The target is aryl-sulfate sulfotransferase from Pseudomonadota, and the binder is an antibody Fv.

Target sequence: MCQIFTSAAPDLYASRARAIRLSGVATSLRLENIYWQALEEIGARDGLSVPQLVSRLHDELEQAGTLGDRANFTSFLRVTCTRYLQLQLQGLIPASPEVPIRTLDASAVLAGERRHAQRRQDKCSSRMDAARAA

Starting design, heavy then light variable domain: VH: EVQLLESGGGLVQPGGSLRLSCAASGFTSSITSSSWVRQAPGKGLEWVSAIWGSGFKTYYADSVKGRFTISRDNSKNTLYLQMNSLRAEDTAVYYCVKRQVYYDSDEFSMSVSWGRGTTVTVSS VL: QSVLTQPPSVSEAPGQRVTIACSGSSSNIGKNVVSWYQQLPGKAPTLLIYYNDVRASGVSDRFSGSKSGTSASLAISGLQSEDEADYYCAAVDTSTNLLVFGGGTKVTVL

The structures and the shifts in binding described here were all computed; none was measured. Residues are numbered sequentially along each chain, so they do not follow antibody numbering schemes. H: and L: mark the binder's heavy and light chains, and residues without a prefix belong to the target.

The first step made a single swap, L:L99S, in the third light-chain loop. The new version was predicted to be a stronger binder, and S99 was carried forward. The starting design had no confidently modelled pose, so its old contacts cannot be described. In the new model, L:S99 hydrogen-bonded to E98 in a target loop. A likely reason is polarity: serine can hydrogen-bond to an acid through its side chain, and leucine cannot.

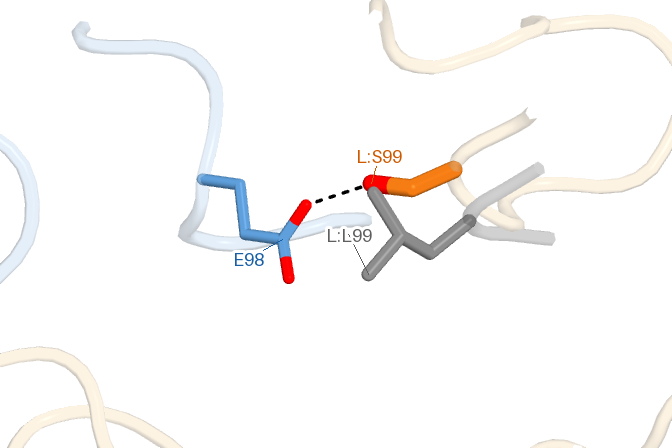
L:L99S beside target residue E98, with the old side chain in gray, the new one in orange and the target in blue. Dashes in these pictures mark polar contacts in a single prediction; only those that persist from model to model count as bonds in the text.

The second step paired H:W52E, in the second heavy-chain loop, with L:Y51D, in the second light-chain loop. The pair was expected to be a far weaker binder, and neither swap was kept. Before, H:W52 lay against P97 and L:Y51 against P100, both in the same target loop. Afterwards no pose could be modelled with confidence. Small acids probably make poor substitutes for aromatic rings resting on prolines, though the pair does not show which swap did more harm.

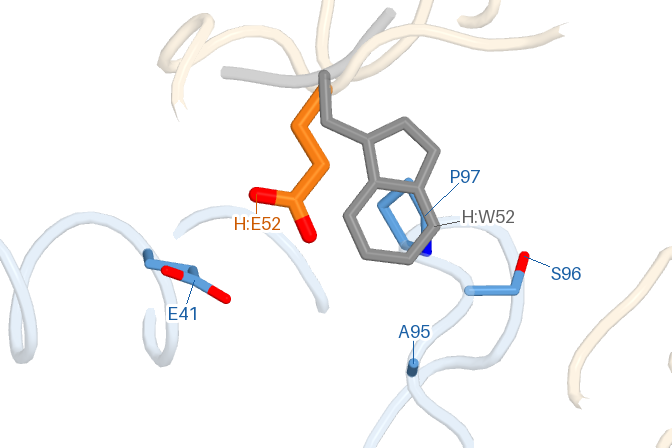
H:W52E near target residues E41, A95, S96 and P97.

Step three combined H:K57R, in the second heavy-chain loop, with L:T94N, in the third light-chain loop. Together they were predicted to bind more strongly, and both joined the working design. H:K57 had formed a salt bridge with E41 on a target helix; H:R57 kept it and added a hydrogen bond to Q88. L:N94 touched P94 much as L:T94 had, while H:Y103 lost its contact with G47. Arginine's extra hydrogen-bonding capacity may explain the gain, but the swaps were not separated.

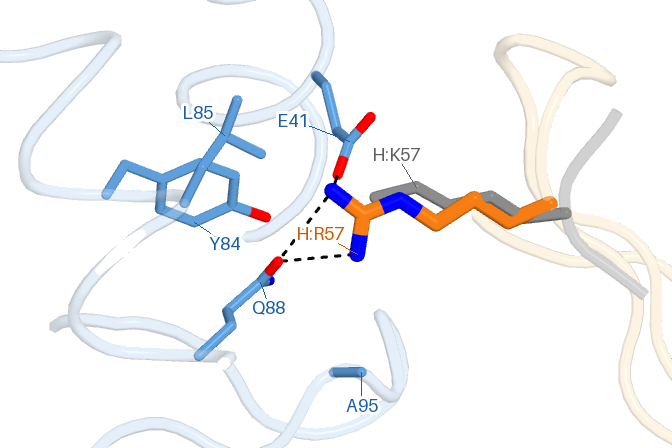
H:K57R with target residues E41, Y84, L85, Q88 and A95.

Next came H:W52F together with H:F108L, the latter in the third heavy-chain loop. Predicted binding was essentially unchanged, and the working design stayed as it was. H:W52 had covered E41, A95, S96 and P97, whereas H:F52 reached only P97 and E98. At 108, contact with D46 remained and contact with R102 gave way to P100. H:S33 gained a hydrogen bond to E98 and H:Y103 one to R102, so new contacts may have offset those lost by the smaller ring.

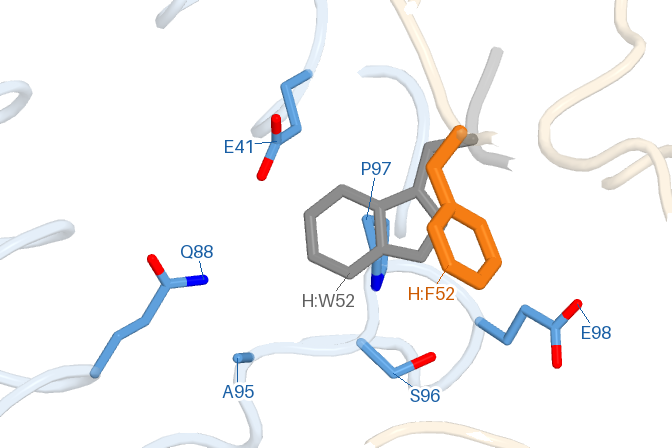
H:W52F with target residues E41, Q88, A95, S96, P97 and E98.

The fifth step joined H:G55M, in the second heavy-chain loop, to L:Y51E, in the second light-chain loop. This version was expected to be a stronger binder, and both swaps were carried forward. H:G55 had made no lasting contact; H:M55 rested against A38 on a helix. L:Y51 had lain against P100, while L:E51 formed a salt bridge with R102 and touched T103. Nearby, the side chain of H:S54 gained a hydrogen bond to the backbone of Q37. Added nonpolar contact and opposite charges both suit these surroundings, but the credit cannot be divided.

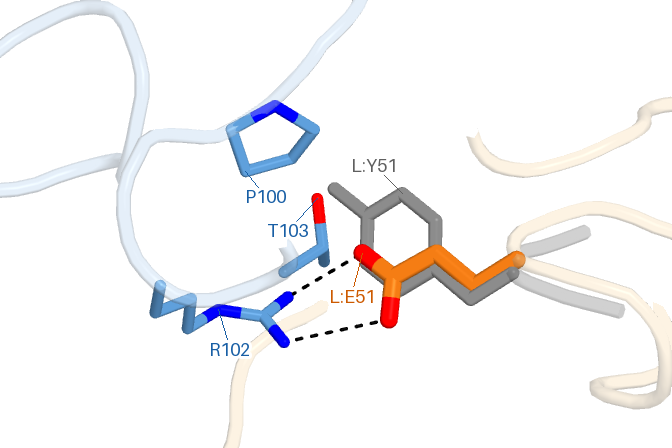
L:Y51E with target residues P100, R102 and T103.

In step six, H:S54V was tried with H:Y103E, one in the second heavy-chain loop and the other in the third. The model foresaw little change in binding, and neither swap was retained. H:V54 gave up the hydrogen bond to Q37 but lay against Q37 and E40. H:Y103 had covered G47 and L48 and hydrogen-bonded to R56; H:E103 made only fleeting contact with G47, L48 and Q52. The contacts do not explain why these losses cost so little.

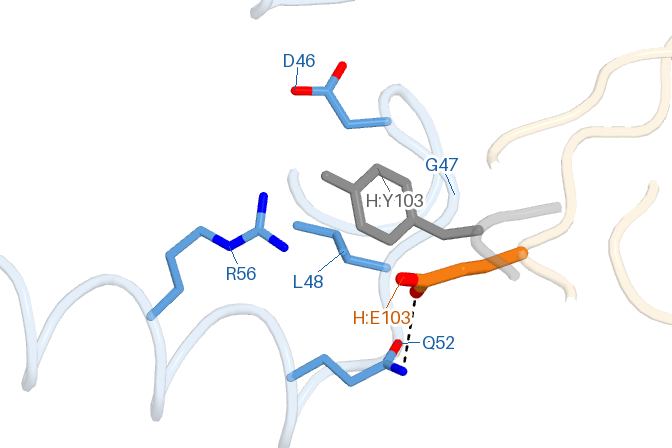
H:Y103E with target residues D46, G47, L48, Q52 and R56.

Step seven changed two positions in the third light-chain loop, L:V92F and L:N94P. The result was predicted to be a weaker binder, and the working design was left alone. L:F92 kept valine's contacts with S96 and V99 and added P94, but L:P94 lost the touch on P94 that asparagine had made. L:N32 also lost V99, and L:N97 lost its hydrogen bond to the backbone of A95. The larger ring may have crowded its neighbors, with proline's stiffness a possible second cause.

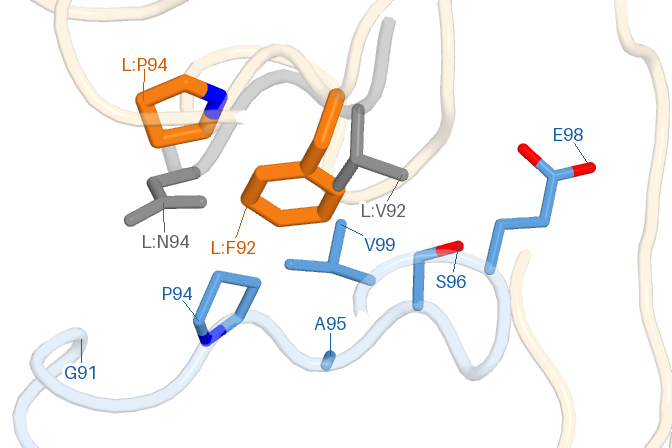
L:V92F and L:N94P with target residues G91, P94, A95, S96, E98 and V99.

For step eight the swaps were H:S54A, in the second heavy-chain loop, and H:Y102F, in the third. Predicted binding held level, so the working design did not change. H:A54 lost the hydrogen bond to the backbone of Q37 and rested lightly against E40. Position 102 had no steady contact with the target as either tyrosine or phenylalanine. The serine's hydrogen bond therefore seems to have been worth little in the model.

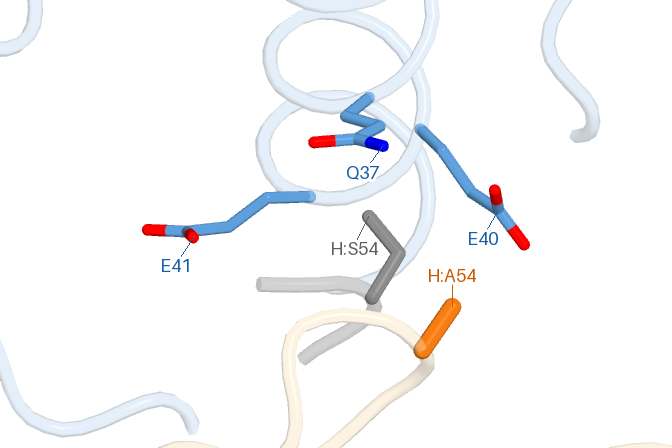
H:S54A with target residues Q37, E40 and E41.

Step nine brought H:R57Q, in the second heavy-chain loop, and H:R99H, in the third. It was expected to be a weaker binder, and both swaps were dropped. H:R57 had paired with E41 and hydrogen-bonded to Q88; H:Q57 held neither. H:H99 still touched E98 and gained a hydrogen bond to it. H:I31 picked up E40 and A44, while H:T32 lost A44. Loss of the positive charge facing E41 is the likelier cause, though H:R99H cannot be ruled out.

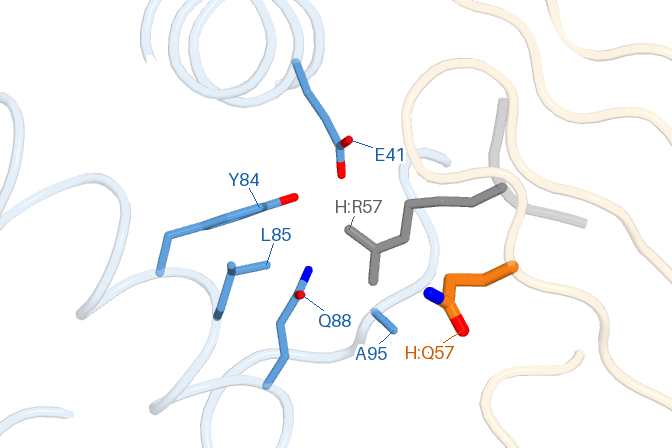
H:R57Q with target residues E41, Y84, L85, Q88 and A95.

The tenth step set H:R57K alongside L:N94T, returning both positions to their starting residues. Weaker binding was predicted, and the working design kept arginine and asparagine. H:K57 preserved the salt bridge with E41 but not the hydrogen bond to Q88. L:T94 scarcely met P94, and the hydrogen bond from H:S54 to Q37 disappeared. This mirrors step three and again fits arginine's greater hydrogen-bonding capacity, with the same uncertainty about the light-chain partner.

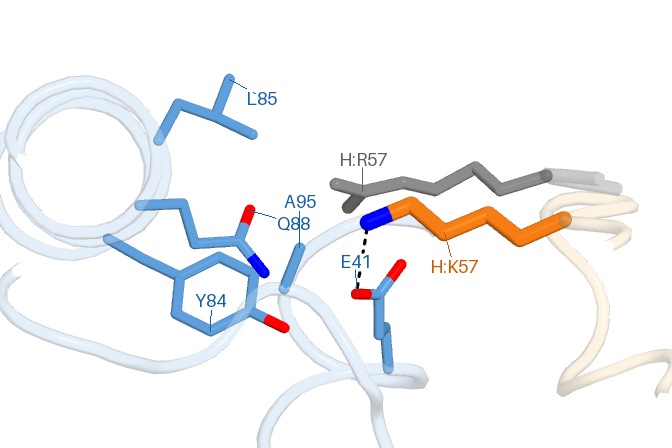
H:R57K with target residues E41, Y84, L85, Q88 and A95.

Step eleven returned to two heavy-chain positions with H:W52F and H:F108S. The pair was predicted to be a stronger binder, and both swaps entered the working design. H:F52 kept A95, S96 and P97 and gave up only E41. H:F108 had touched D46, G47 and R102; H:S108 instead hydrogen-bonded to the backbone of G47. H:T32 and H:R99 now reached P97, and L:V92 reached E98, although L:N94 lost P94. Serine's small, polar side chain may suit the glycine loop better than a large ring, but the two swaps were not tested apart.

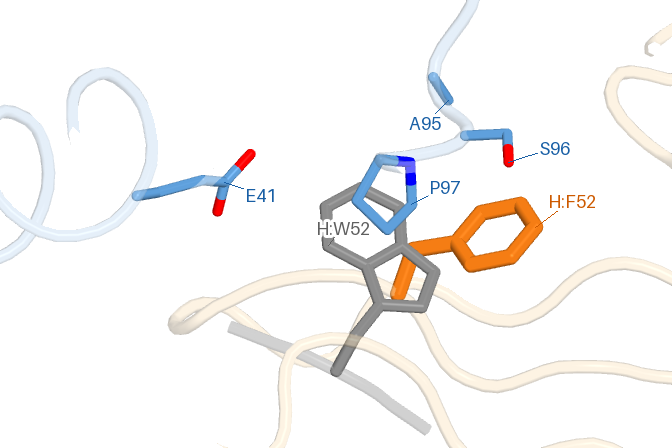
H:W52F with target residues E41, A95, S96 and P97.

Step twelve introduced two arginines, H:I31R in the first heavy-chain loop and H:D106R in the third. Binding was expected to weaken, and neither was kept. H:I31 had made no steady contact, while H:R31 lay against A44. Position 106 touched nothing before or after. H:S30 gained a hydrogen bond to E40, but H:T32 and H:S33 lost P97 and H:F52 lost A95. Arginine's size may have disturbed the neighboring contacts.

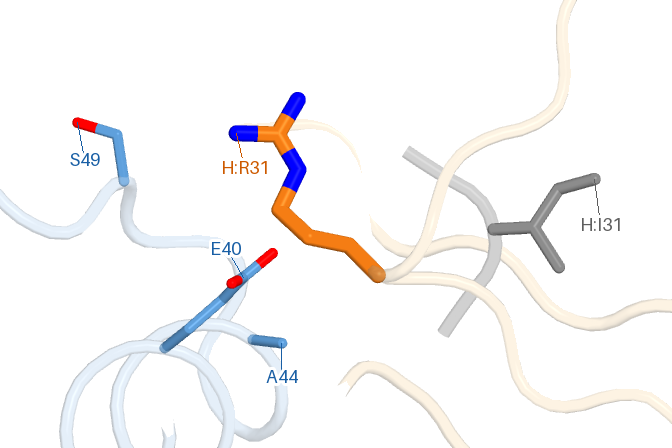
H:I31R with target residues E40, A44 and S49, the old binder laid onto the new pose.

The thirteenth step put H:I31R together with H:Y103E. This combination was predicted to be a far weaker binder, and the working design stood. H:R31 again found A44, but H:E103 lost the whole of tyrosine's contact with G47, L48 and S49. H:T32 let go of P97, and H:F52 exchanged A95 and S96 for E41. Glutamate offers no aromatic surface to replace tyrosine's, which may account for part of the drop.

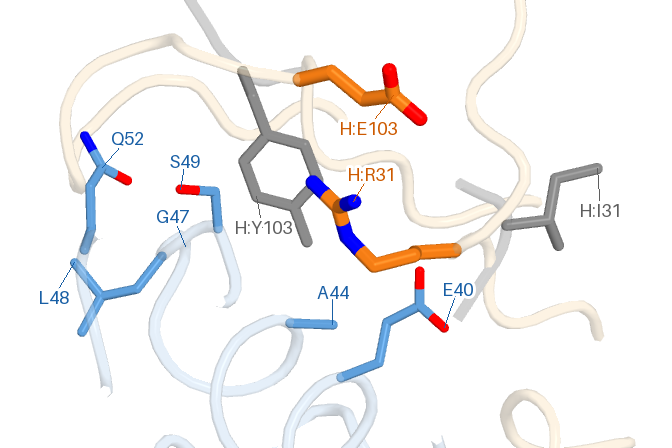
H:Y103E and H:I31R with target residues E40, A44, G47, L48, S49 and Q52.

In step fourteen, H:E107K, in the third heavy-chain loop, accompanied L:E51Y, which restored the starting residue. Predicted binding barely moved, and neither swap was adopted. L:Y51 kept P100 but could not form the salt bridge with R102. Position 107 had no steady contact as either residue, and H:R99 lost P97. The salt bridge may therefore add little here, unless H:E107K masked its loss.

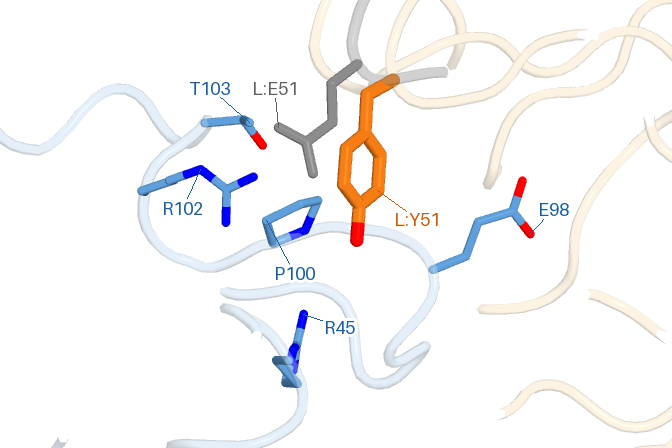
L:E51Y with target residues R45, E98, P100, R102 and T103.

Step fifteen tested H:I31R with H:E107K. The outcome was a weaker predicted binder, and both were set aside. H:R31 touched A44 once more, and position 107 remained out of contact. H:S30 reached E40, and H:R99 exchanged its packing against P97 for a hydrogen bond to that residue's backbone. H:T32 lost P97, and H:S108 lost its hydrogen bond to G47. The bulky, charged arginine is again a plausible cause.

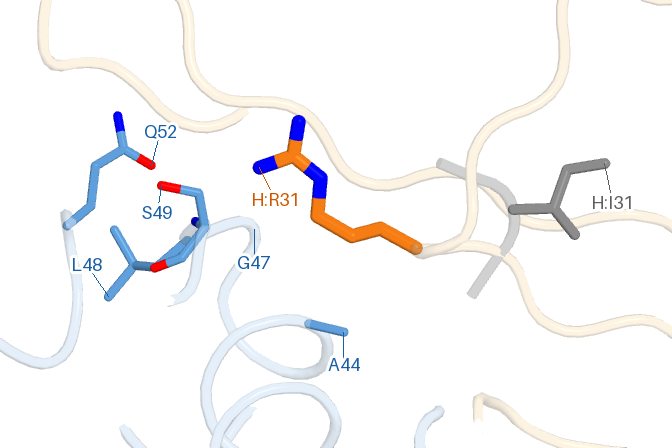
H:I31R with target residues A44, G47, L48, S49 and Q52, the old binder laid onto the new pose.

Step sixteen matched H:Y59M, in the second heavy-chain loop, with L:V33Y, in the first light-chain loop. A far weaker binder was predicted, and the working design was unchanged. H:M59 still touched A95, and L:Y33 kept T103 while adding P100. The backbone of H:S105 also gained a hydrogen bond to Q52. Yet H:T32, H:S33 and H:R99 all lost P97. Tyrosine's added bulk may have played a part, but the contacts do not fully explain so large a drop.

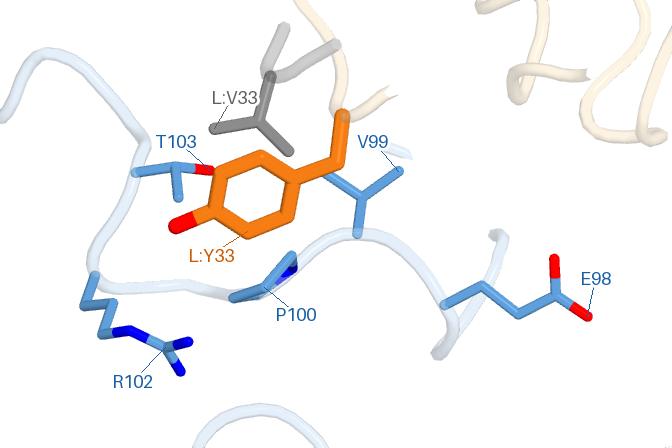
L:V33Y with target residues E98, V99, P100, R102 and T103.

Step seventeen coupled H:S33F, in the first heavy-chain loop, with H:Y103T, in the third. It was expected to bind more weakly, and neither swap was kept. H:F33 held P97 and added E98. H:T103 kept L48 and hydrogen-bonded to the backbones of D46 and G47, but lost tyrosine's packing against G47 and S49. H:F52 moved off A95 and S96 to E41 and A44, and H:T32 lost P97. The smaller threonine and the bulkier phenylalanine could each have contributed.

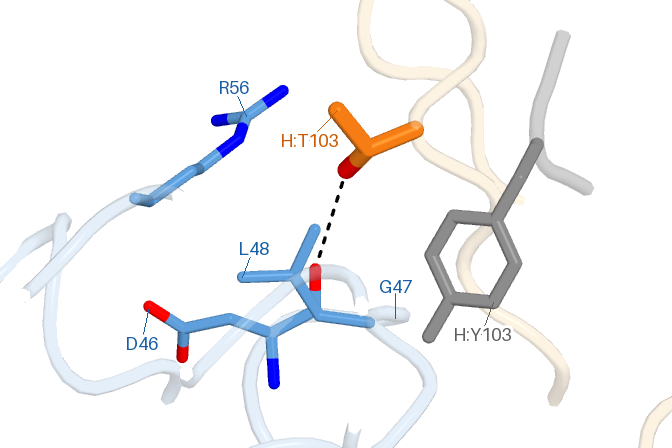
H:Y103T with target residues D46, G47, L48 and R56, the old binder laid onto the new pose.

The best design overall was the one reached at step eleven, carrying H:W52F, H:G55M, H:K57R, H:F108S, L:Y51E, L:T94N and L:L99S. It is predicted to be a far stronger binder than the starting design, with moderate confidence in its modelled interface.

Final design, heavy then light variable domain: VH: EVQLLESGGGLVQPGGSLRLSCAASGFTSSITSSSWVRQAPGKGLEWVSAIFGSMFRTYYADSVKGRFTISRDNSKNTLYLQMNSLRAEDTAVYYCVKRQVYYDSDESSMSVSWGRGTTVTVSS VL: QSVLTQPPSVSEAPGQRVTIACSGSSSNIGKNVVSWYQQLPGKAPTLLIYENDVRASGVSDRFSGSKSGTSASLAISGLQSEDEADYYCAAVDNSTNLSVFGGGTKVTVL

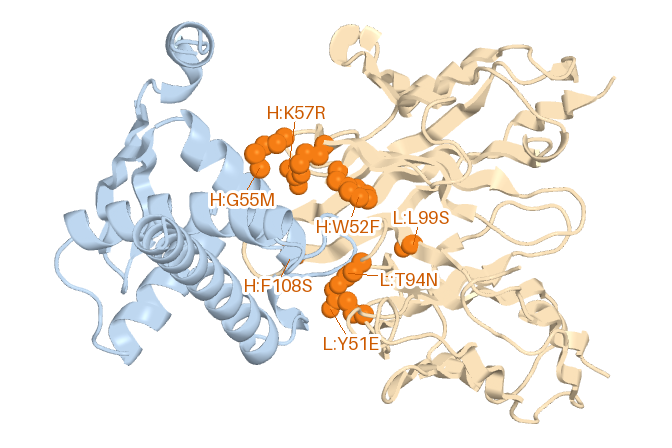
The whole final complex, with the target in pale blue, the binder in pale orange and the side chains that differ from the start as orange spheres.

What the predictions favor is a binder that fits a nonpolar, proline-rich loop and the charged helix beside it. Against A95, S96 and P97, position H:52 calls for an aromatic ring: phenylalanine served at least as well as tryptophan in company, while glutamate appeared in a pair that failed badly. Small H:T32 and H:S33 support that contact. Facing E41 and Q88, H:57 favors arginine over lysine or glutamine, a pattern that held in three pairs.

By G47 to S49, tyrosine is the safest choice at H:103. Glutamate was tolerated once, but it and threonine also appeared in weaker pairs. Serine at H:108 suits G47, though it arrived with H:W52F. Methionine at H:55 adds nonpolar contact with the helices, but its separate value is unproven.

On the light chain, serine at L:99, facing E98, has the clearest support because it was tested alone. L:51 accepts glutamate near R102 or tyrosine against P100, with little predicted difference. Asparagine at L:94 is only weakly supported, since its contact vanished in the best design. The valines at L:33 and L:92 are best left alone, as larger rings there came with losses.

Arginine at H:31 is worth avoiding: all three pairs containing it were predicted to be weaker. H:S54 is more forgiving, since valine and alanine changed little, and in the final model it meets E41 through its backbone. The broader lesson is to judge a swap by the neighboring contacts it preserves as well as those it adds.